Nanobody variants against ribosomal protein bL17

The starting design is a nanobody that sits across helices and adjoining loops of large ribosomal subunit protein bL17 from Helicobacter acinonychis. All structures and binding outcomes here are computed rather than measured.

Target sequence: MRHKHGYRKLGRTSSHRKALLKNLAIALIEHNKIETGIYKAKELRSYIEKLTTVARVGDFNAHRHVFAYLQNKEATHKLVTEIAPKYAQRNGGYTRIQRTTFRIGDASTLATIEFV

Starting nanobody: EVQLLESGGGEVQPGGSLRLSCAASGFTFSIGGMSWYRQAPGKQREWVSTISGLGLTGYAESVKGRFTISRDNAKNTLYLQMSSLRAEDTAVYYCAKFERRGRSLGAYVRTYWGQGTLVTVKP

In silico complex, binder last:
Amino acid sequence: MRHKHGYRKLGRTSSHRKALLKNLAIALIEHNKIETGIYKAKELRSYIEKLTTVARVGDFNAHRHVFAYLQNKEATHKLVTEIAPKYAQRNGGYTRIQRTTFRIGDASTLATIEFV
Amino acid sequence: EVQLLESGGGEVQPGGSLRLSCAASGFTFSIGGMSWYRQAPGKQREWVSTISGLGLTGYAESVKGRFTISRDNAKNTLYLQMSSLRAEDTAVYYCAKFERRGRSLGAYVRTYWGQGTLVTVKP
Repeated sequence: MRHKHGYRKLGRTSSHRKALLKNLAIALIEHNKIETGIYKAKELRSYIEKLTTVARVGDFNAHRHVFAYLQNKEATHKLVTEIAPKYAQRNGGYTRIQRTTFRIGDASTLATIEFV
Repeated sequence: EVQLLESGGGEVQPGGSLRLSCAASGFTFSIGGMSWYRQAPGKQREWVSTISGLGLTGYAESVKGRFTISRDNAKNTLYLQMSSLRAEDTAVYYCAKFERRGRSLGAYVRTYWGQGTLVTVKP
């Protein structure tokens, strides 16, 4: 039964995933450590580490860039002025992922992601 | 081209105060983000405080409430006002500036460091 092949679902999924990543990133910034599905944690790692590299610059344009992604004033401030400066002597590797449960199916596996 | 020169270090008694300065040149100071770091003998360099290009400030927990970062754009100078100094604050203090280099996906961050200024808090 090939009812809804290739239609709007892909676009809606992309939009929902983009919003999910933003919200997960804000939570990670606020709490330093969060738990989510392992594949979401891996995707979030790529997302947040790129933003952290930009935030390390700390100038006006870096603020605008980080804010454009997070759309959250407090999270942007914290990333730029408190979190990113701790990594002045690193080239990436700002976060660590650790599995927290074992379950059937990779999508159901939980992991923590945290700033190191 | 970027040059950073720290000054103002010295010996103080516990509970004392010092004001560190970092004279900067070779970039647009007023919109730049700048930070202070410190390194005690035998230890890794650690972050102390940041003032962003928007003037927003952040502090390491160990110095919060005791240190104040500021800058004077007319003099292209970054400051760190240190008060209630403790023996654990003994270190070489560095100012730092970061610059994004490279293109898009190949972008990286270059760090410019000053020479450092020694702060010694006597027991």

Numbering runs sequentially along each chain, not by an antibody scheme. The binder's CDR2 loop lies against target Gly58, Phe60, His63, His77 and Thr81, while CDR3 meets target Thr53, Arg56, Val57 and Ala88. Framework residues Tyr37, Trp47 and Trp113 cover the target stretch from Thr81 to Ala88. Each round changes the binder and is compared with the incumbent, the best design so far.

Round 1. Would G33Y+L56T+T57Y+R100Q be expected to lose grip on the target?

Prediction: Yes, its modelled grip loosens sharply. In the incumbent, Gly33 grazes target residues 57 to 59, Leu56 and Thr57 engage target His77, and Arg100 makes only light contact. The variant cannot be placed reliably, and this round cannot assign blame among the changes.

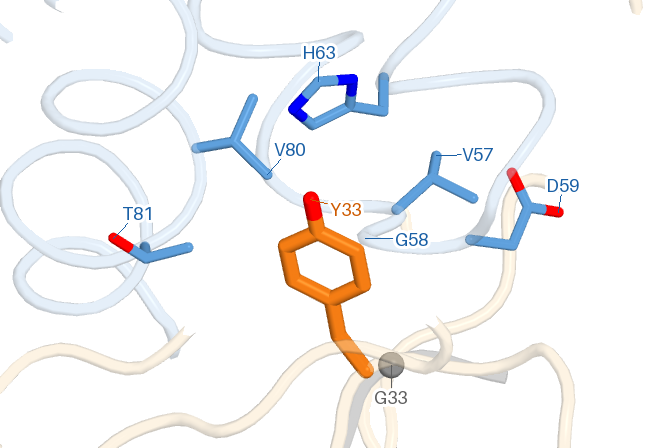
G33Y beside target Val57, Gly58 and Asp59, with the old side chain gray, the new one orange and target residues blue. The close-ups each come from a single predicted structure, whose polar contacts are dashed; a bond that most other predictions lack is treated as absent in the text.

Round 2. How does predicted affinity respond to T50Q+L56A+T57L+G58H?

Prediction: It falls steeply. Binder Thr50 originally rests on target Thr81 and Pro85, and binder Gly58 lies near target Thr81 and Glu82. Larger side chains may crowd this helix, but there is no dependable pose to confirm it.

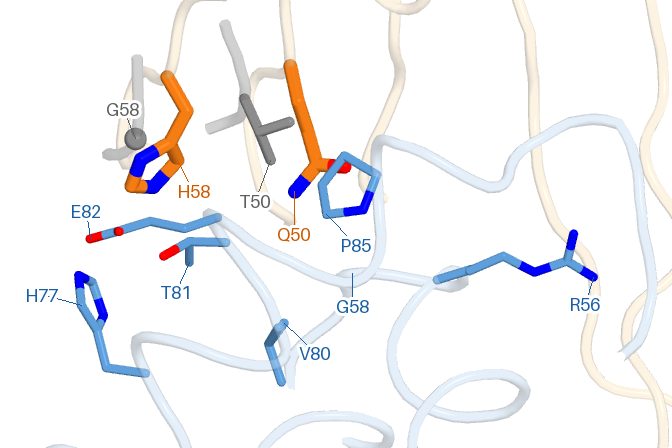
T50Q+G58H with target Thr81, Glu82 and Pro85.

Round 3. Claim: I31N+L56Y is a better predicted binder than the incumbent. Agree or disagree?

Prediction: Disagree; it is about equal. Binder Asn31 skims target Asp59 and Phe60 as isoleucine did, and Tyr56 takes over leucine's contact with target His77. Binder Arg100 settles against target Val54 and Val57 without evident benefit.

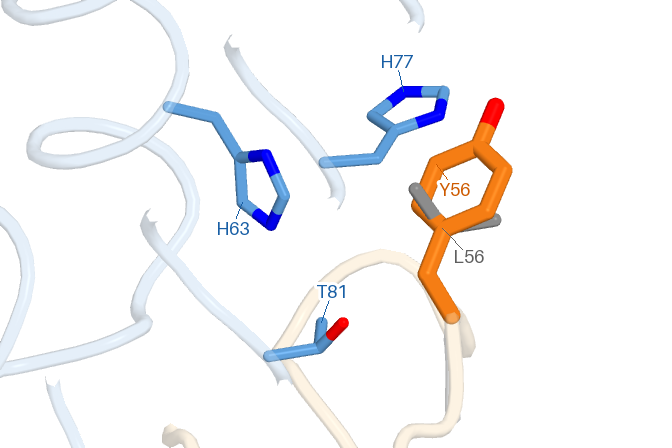
L56Y near target His63, His77 and Thr81.

Round 4. Does G33Y alone enhance computed affinity over the incumbent?

Prediction: No, it is greatly diminished. Binder Gly33 sits close to target Val57, Gly58 and Asp59, and with tyrosine there no convincing complex forms. The ring probably lacks room, which could also account for round 1.

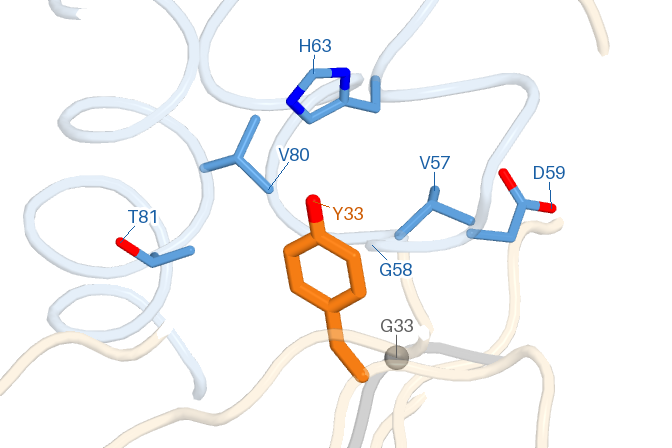
G33Y among target Val57, Gly58, Asp59, His63 and Val80.

Round 5. If I31N+G33S+S52L+E99F were made, would it be expected to lose grip?

Prediction: Yes, its computed grip is far looser. Binder Ser33 gains a hydrogen bond to the backbone of target Val57, but Leu52 trades serine's bond to target His63 for packing against target Gly58, Val80 and Thr81. Binder Thr50 loses its packing and Gly53 its backbone bond, suggesting that CDR2 is displaced.

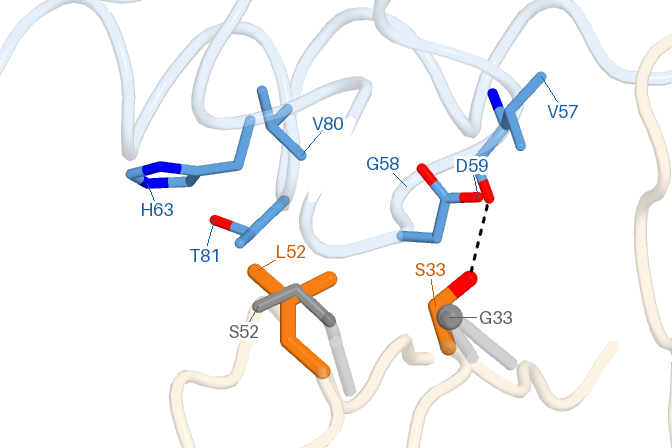
S52L+G33S with target Val57, Gly58, His63 and Val80.

Round 6. What does L56S do to predicted affinity?

Prediction: It holds steady. Serine gives up leucine's packing against target His77, and binder Ser52 lets go of target His63. New contacts from binder Ile31, Arg100 and Leu105 to target Phe60, Val57 and Val54, respectively, may compensate.

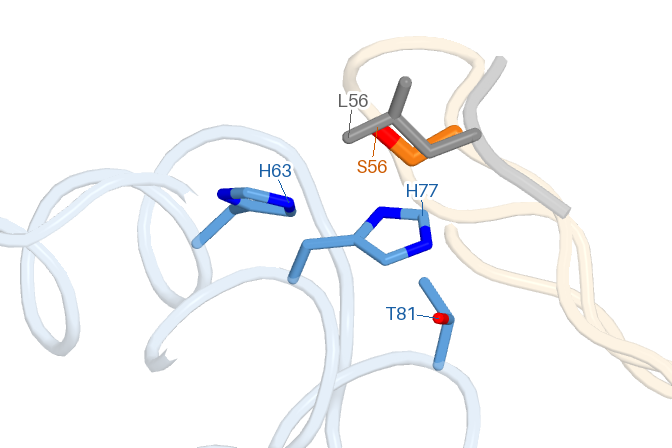
L56S beside target His63, His77 and Thr81.

Round 7. Claim: L54Y is expected to bind better than the incumbent. Agree or disagree?

Prediction: Disagree; it is modelled to bind worse. Tyrosine keeps leucine's contacts with target Phe60 and His63, reaches target Asp59 and hydrogen-bonds to His63, while binder Ser52 loses that histidine. Round 6 tolerates the same loss, so the contacts do not readily explain the decline.

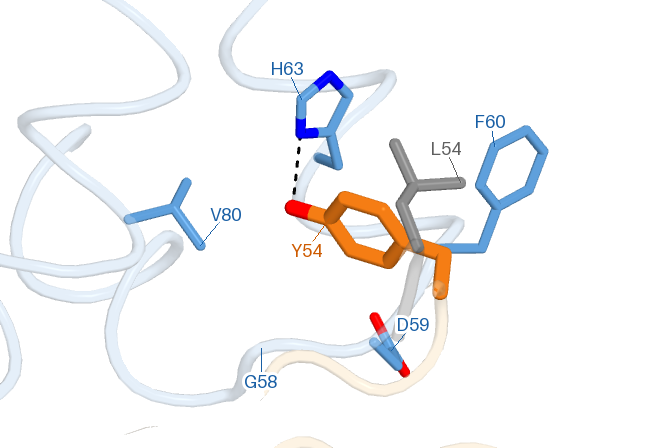
L54Y with target Asp59, Phe60 and His63.

Round 8. Does I31R+S52T+G58S+T111V show enhanced predicted affinity?

Prediction: No, it is much diminished, and the binder's placement is uncertain. In the incumbent, Ser52 hydrogen-bonds to target His63 and Thr111 to the backbone of target Ala88. Valine lacks threonine's hydroxyl and Thr52 adds a branch, but neither effect is isolated.

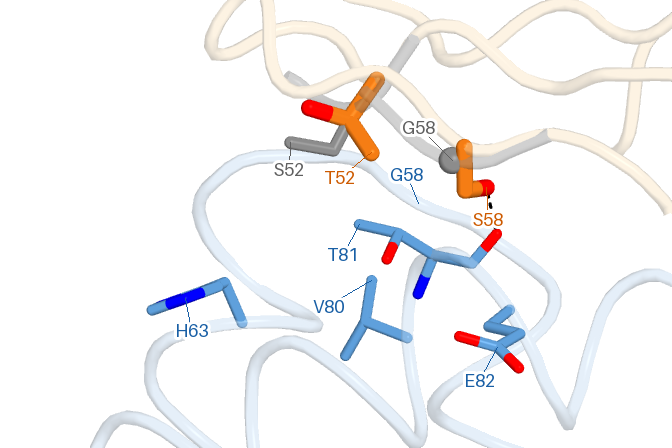
S52T+G58S near target His63, Thr81 and Glu82.

Round 9. Would S52D loosen the modelled grip?

Prediction: No, it stays about the same. Aspartate preserves serine's hydrogen bond to target His63 and also touches target Val80 and Thr81. Another short, polar side chain seems able to do this job.

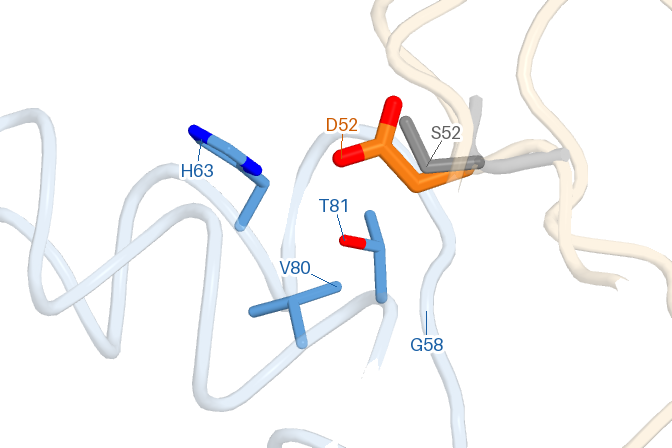
S52D with target His63, Val80 and Thr81.

Round 10. How does G58Y affect predicted affinity?

Prediction: It drops a long way. Binder Gly58 just brushes target Thr81 and Glu82, and the tyrosine variant finds no reliable pose. An aromatic ring is probably too bulky against this helix.

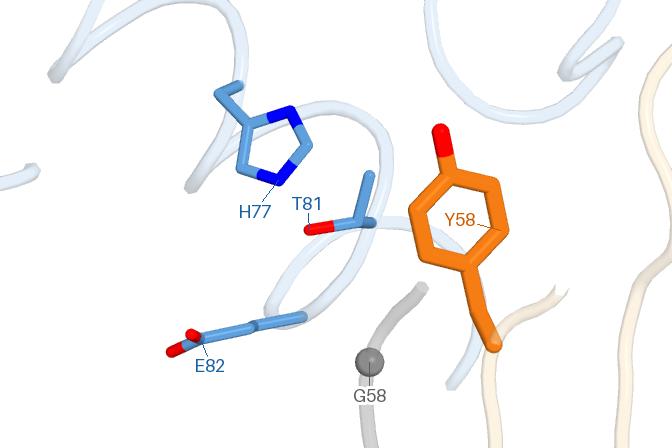
G58Y beside target His77, Thr81 and Glu82.

Round 11. Claim: F98D improves predicted binding. Agree or disagree?

Prediction: Disagree; predicted binding is far worse. Binder Phe98 lies against target Arg56, Val57 and Ala88. Aspartate forms a salt bridge with Arg56 but abandons the other two, and binder Thr111 loses its bond to Ala88. The charge pair apparently cannot repay the lost nonpolar packing.

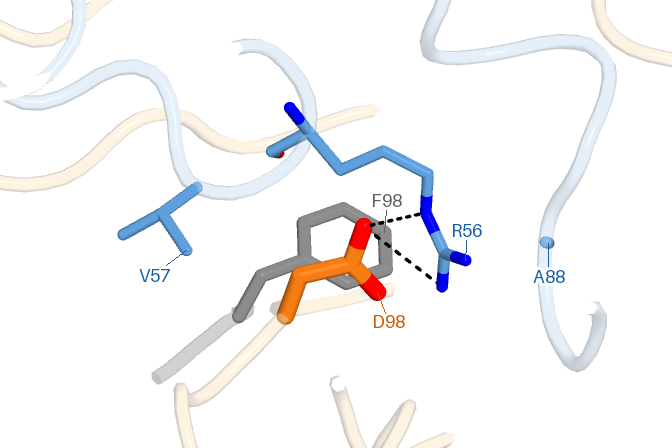
F98D among target Arg56, Val57 and Ala88.

Round 12. Is computed affinity enhanced by S52L+R100W?

Prediction: No, it is severely diminished, with no trustworthy pose. Leucine cannot make binder Ser52's hydrogen bond to target His63, and tryptophan adds a rigid ring where Arg100 skims target Val54 and Val57. Either change could be responsible.

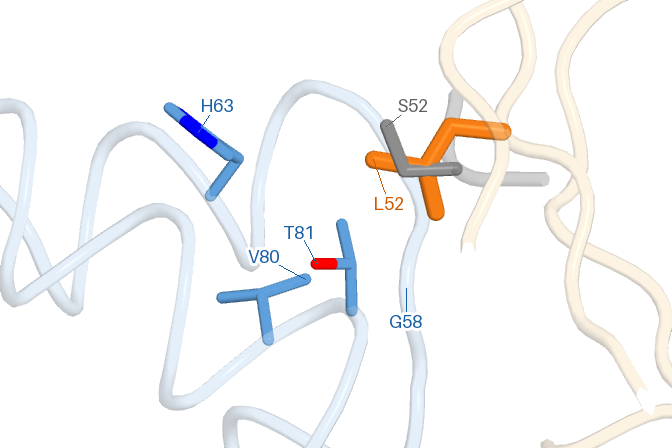
S52L with target Gly58, His63, Val80 and Thr81.

Round 13. Would I31E+F98V be expected to lose grip?

Prediction: No, its modelled grip tightens, and it replaces the starting design as the incumbent. Binder Val98 keeps phenylalanine's packing against target Arg56 and Val57, though not Ala88, while Glu31 remains peripheral. Binder Arg100 now lies on target Val57 and forms a salt bridge with target Asp59, and binder Leu105 reaches target His65. A smaller hydrophobic residue may let CDR3 settle closer, although neither change is tested alone.

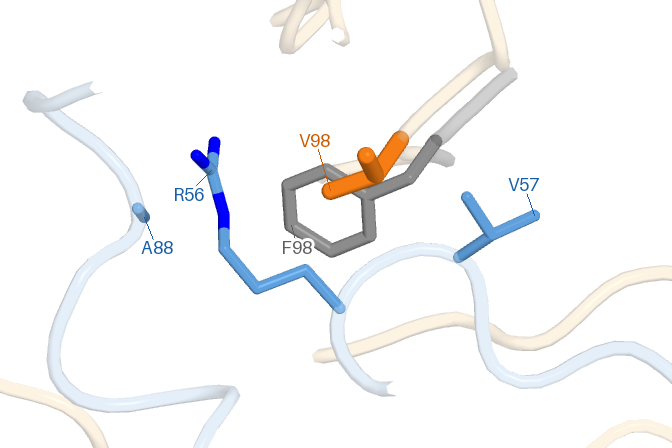
F98V beside target Arg56, Val57 and Ala88.

Round 14. What happens to predicted affinity with G58N?

Prediction: It rises slightly, and the change is carried forward. Where glycine hardly reaches target Thr81 and Glu82, asparagine packs against and hydrogen-bonds to both. Lost contacts, from binder Trp47 to target Thr81 and binder Thr57 to target His77, may limit the gain.

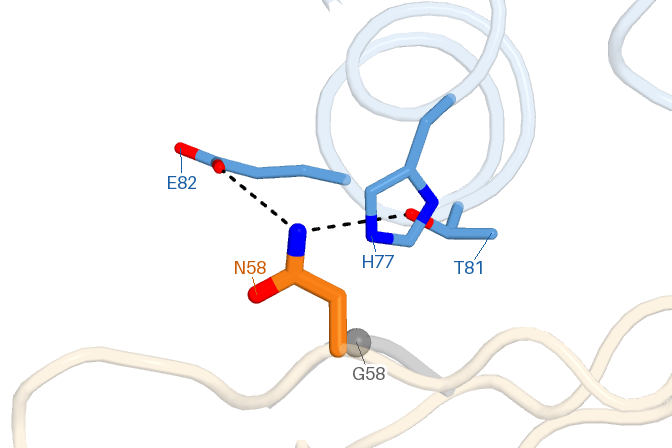
G58N near target His77, Thr81 and Glu82.

Round 15. Claim: V109E is a better predicted binder than the incumbent. Agree or disagree?

Prediction: Disagree; it is computed to bind far worse. Binder Val109 rests on target Thr53, whereas the glutamate variant has no dependable placement. A negative charge seems poorly tolerated here, despite nearby target Arg56.

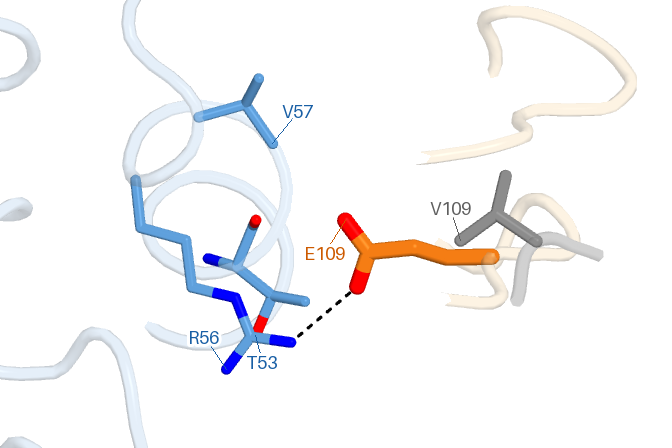
V109E with target Thr53, Arg56 and Val57, the old binder laid onto the new pose.

Round 16. Does G33A enhance modelled affinity?

Prediction: No, it is comparable, so glycine stays. Alanine turns a glancing contact into a backbone hydrogen bond with target Val57 and packing against target Gly58. A methyl group appears to fit without offering an advantage.

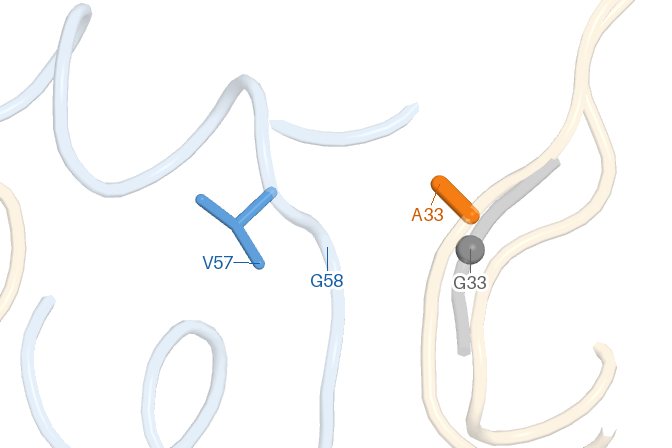
G33A beside target Val57 and Gly58.

Round 17. Would T50K+R100K+A107Q+V109D weaken the predicted grip?

Prediction: Yes, drastically, and the resulting pose is unreliable. The changes replace binder Thr50, which sits on target Thr81 and Pro85, and binder Arg100, which pairs with target Asp59. An acid at binder position 109 echoes round 15, but its share of the loss is unknown.

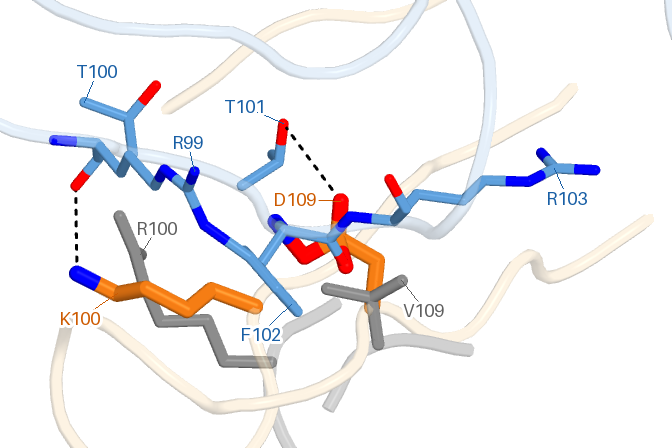
V109D+R100K with target residues Arg99 to Arg103, the old binder laid onto the new pose.

Round 18. How does predicted affinity respond to L56Y+N58G+L105I+V109Q?

Prediction: It rises, and this variant becomes the incumbent. Binder Gln109 keeps valine's contact with target Thr53, reaches target Val57, and hydrogen-bonds to target Arg56 and the Thr53 backbone, as a neutral amide that both donates and accepts is suited to do. Binder Ile105 nestles against target Val54, Asn61 and His65, where leucine only grazed His65. Binder Tyr56 spans target His63 as well as His77. Restoring binder Gly58 surrenders the asparagine's bonds, and the net gain belongs to the changes as a set.

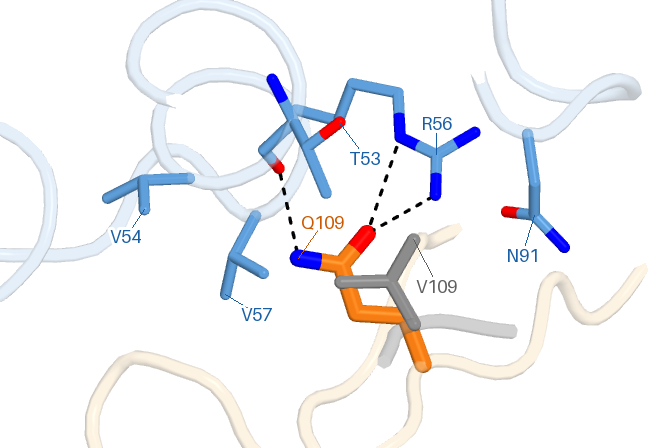
V109Q among target Thr53, Val54, Arg56 and Val57.

Round 19. Claim: G33L+G53A+Y56T+Y59R is expected to bind better than the incumbent. Agree or disagree?

Prediction: Disagree; modelled binding is worse. Binder Leu33 and Ala53 gain packing but lose the glycines' backbone hydrogen bonds to target Val57 and Gly58. Binder Thr56 and Ser52 both lack the earlier contact with target His63. The added bulk may hold the two backbones apart.

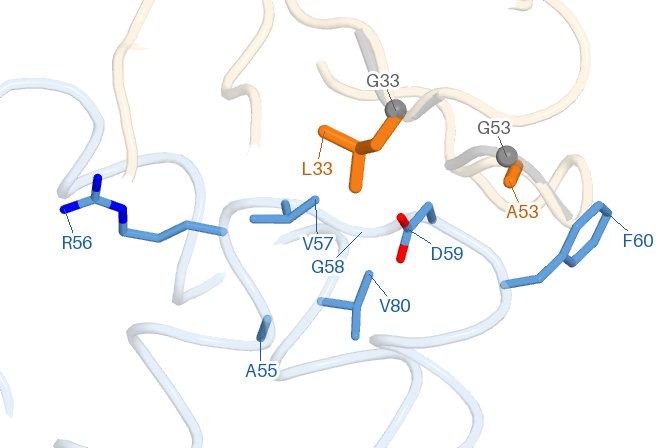
G33L+G53A with target Val57, Gly58, Asp59, Phe60 and Val80.

The best design overall comes from round 18 and is predicted to bind far better than the start. It carries I31E+L56Y+F98V+L105I+V109Q, with position 58 back to glycine, and its interface is modelled with confidence.

Final nanobody: EVQLLESGGGEVQPGGSLRLSCAASGFTFSEGGMSWYRQAPGKQREWVSTISGLGYTGYAESVKGRFTISRDNAKNTLYLQMSSLRAEDTAVYYCAKVERRGRSIGAYQRTYWGQGTLVTVKP

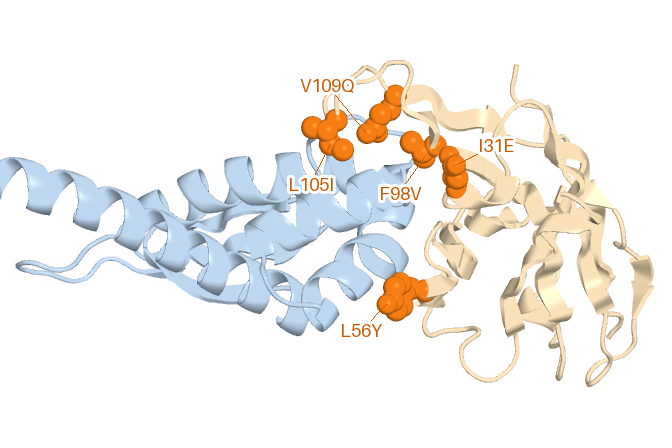
The whole final complex, with the target pale blue, the binder pale orange and side chains that differ from the start as orange spheres.

What does this target want from a binder? Around target Thr53 to Asp59 and His65, the predictions favor a CDR3 with compact hydrophobic residues at 98 and 105, a neutral amide at 109, and Arg100 paired with target Asp59. They favor glycine or alanine at binder 33 and glycine at 53, which bond backbone to backbone with target Val57 and Gly58. Near target Phe60 and His63, they favor a short polar residue at binder 52 and leucine over tyrosine at 54, while binder 56 accepts leucine, serine or tyrosine. Binder Tyr37, Trp47, Thr50, Thr111 and Trp113 hold the target stretch from Thr81 to Gln89.

The predictions disfavor tyrosine at binder 33 or 58, aspartate at 98 and glutamate at 109, each of which is very costly by itself. They point toward keeping bulky rings out of the close approaches and acids away from the patch around target Val57, even with target Arg56 on offer as a partner.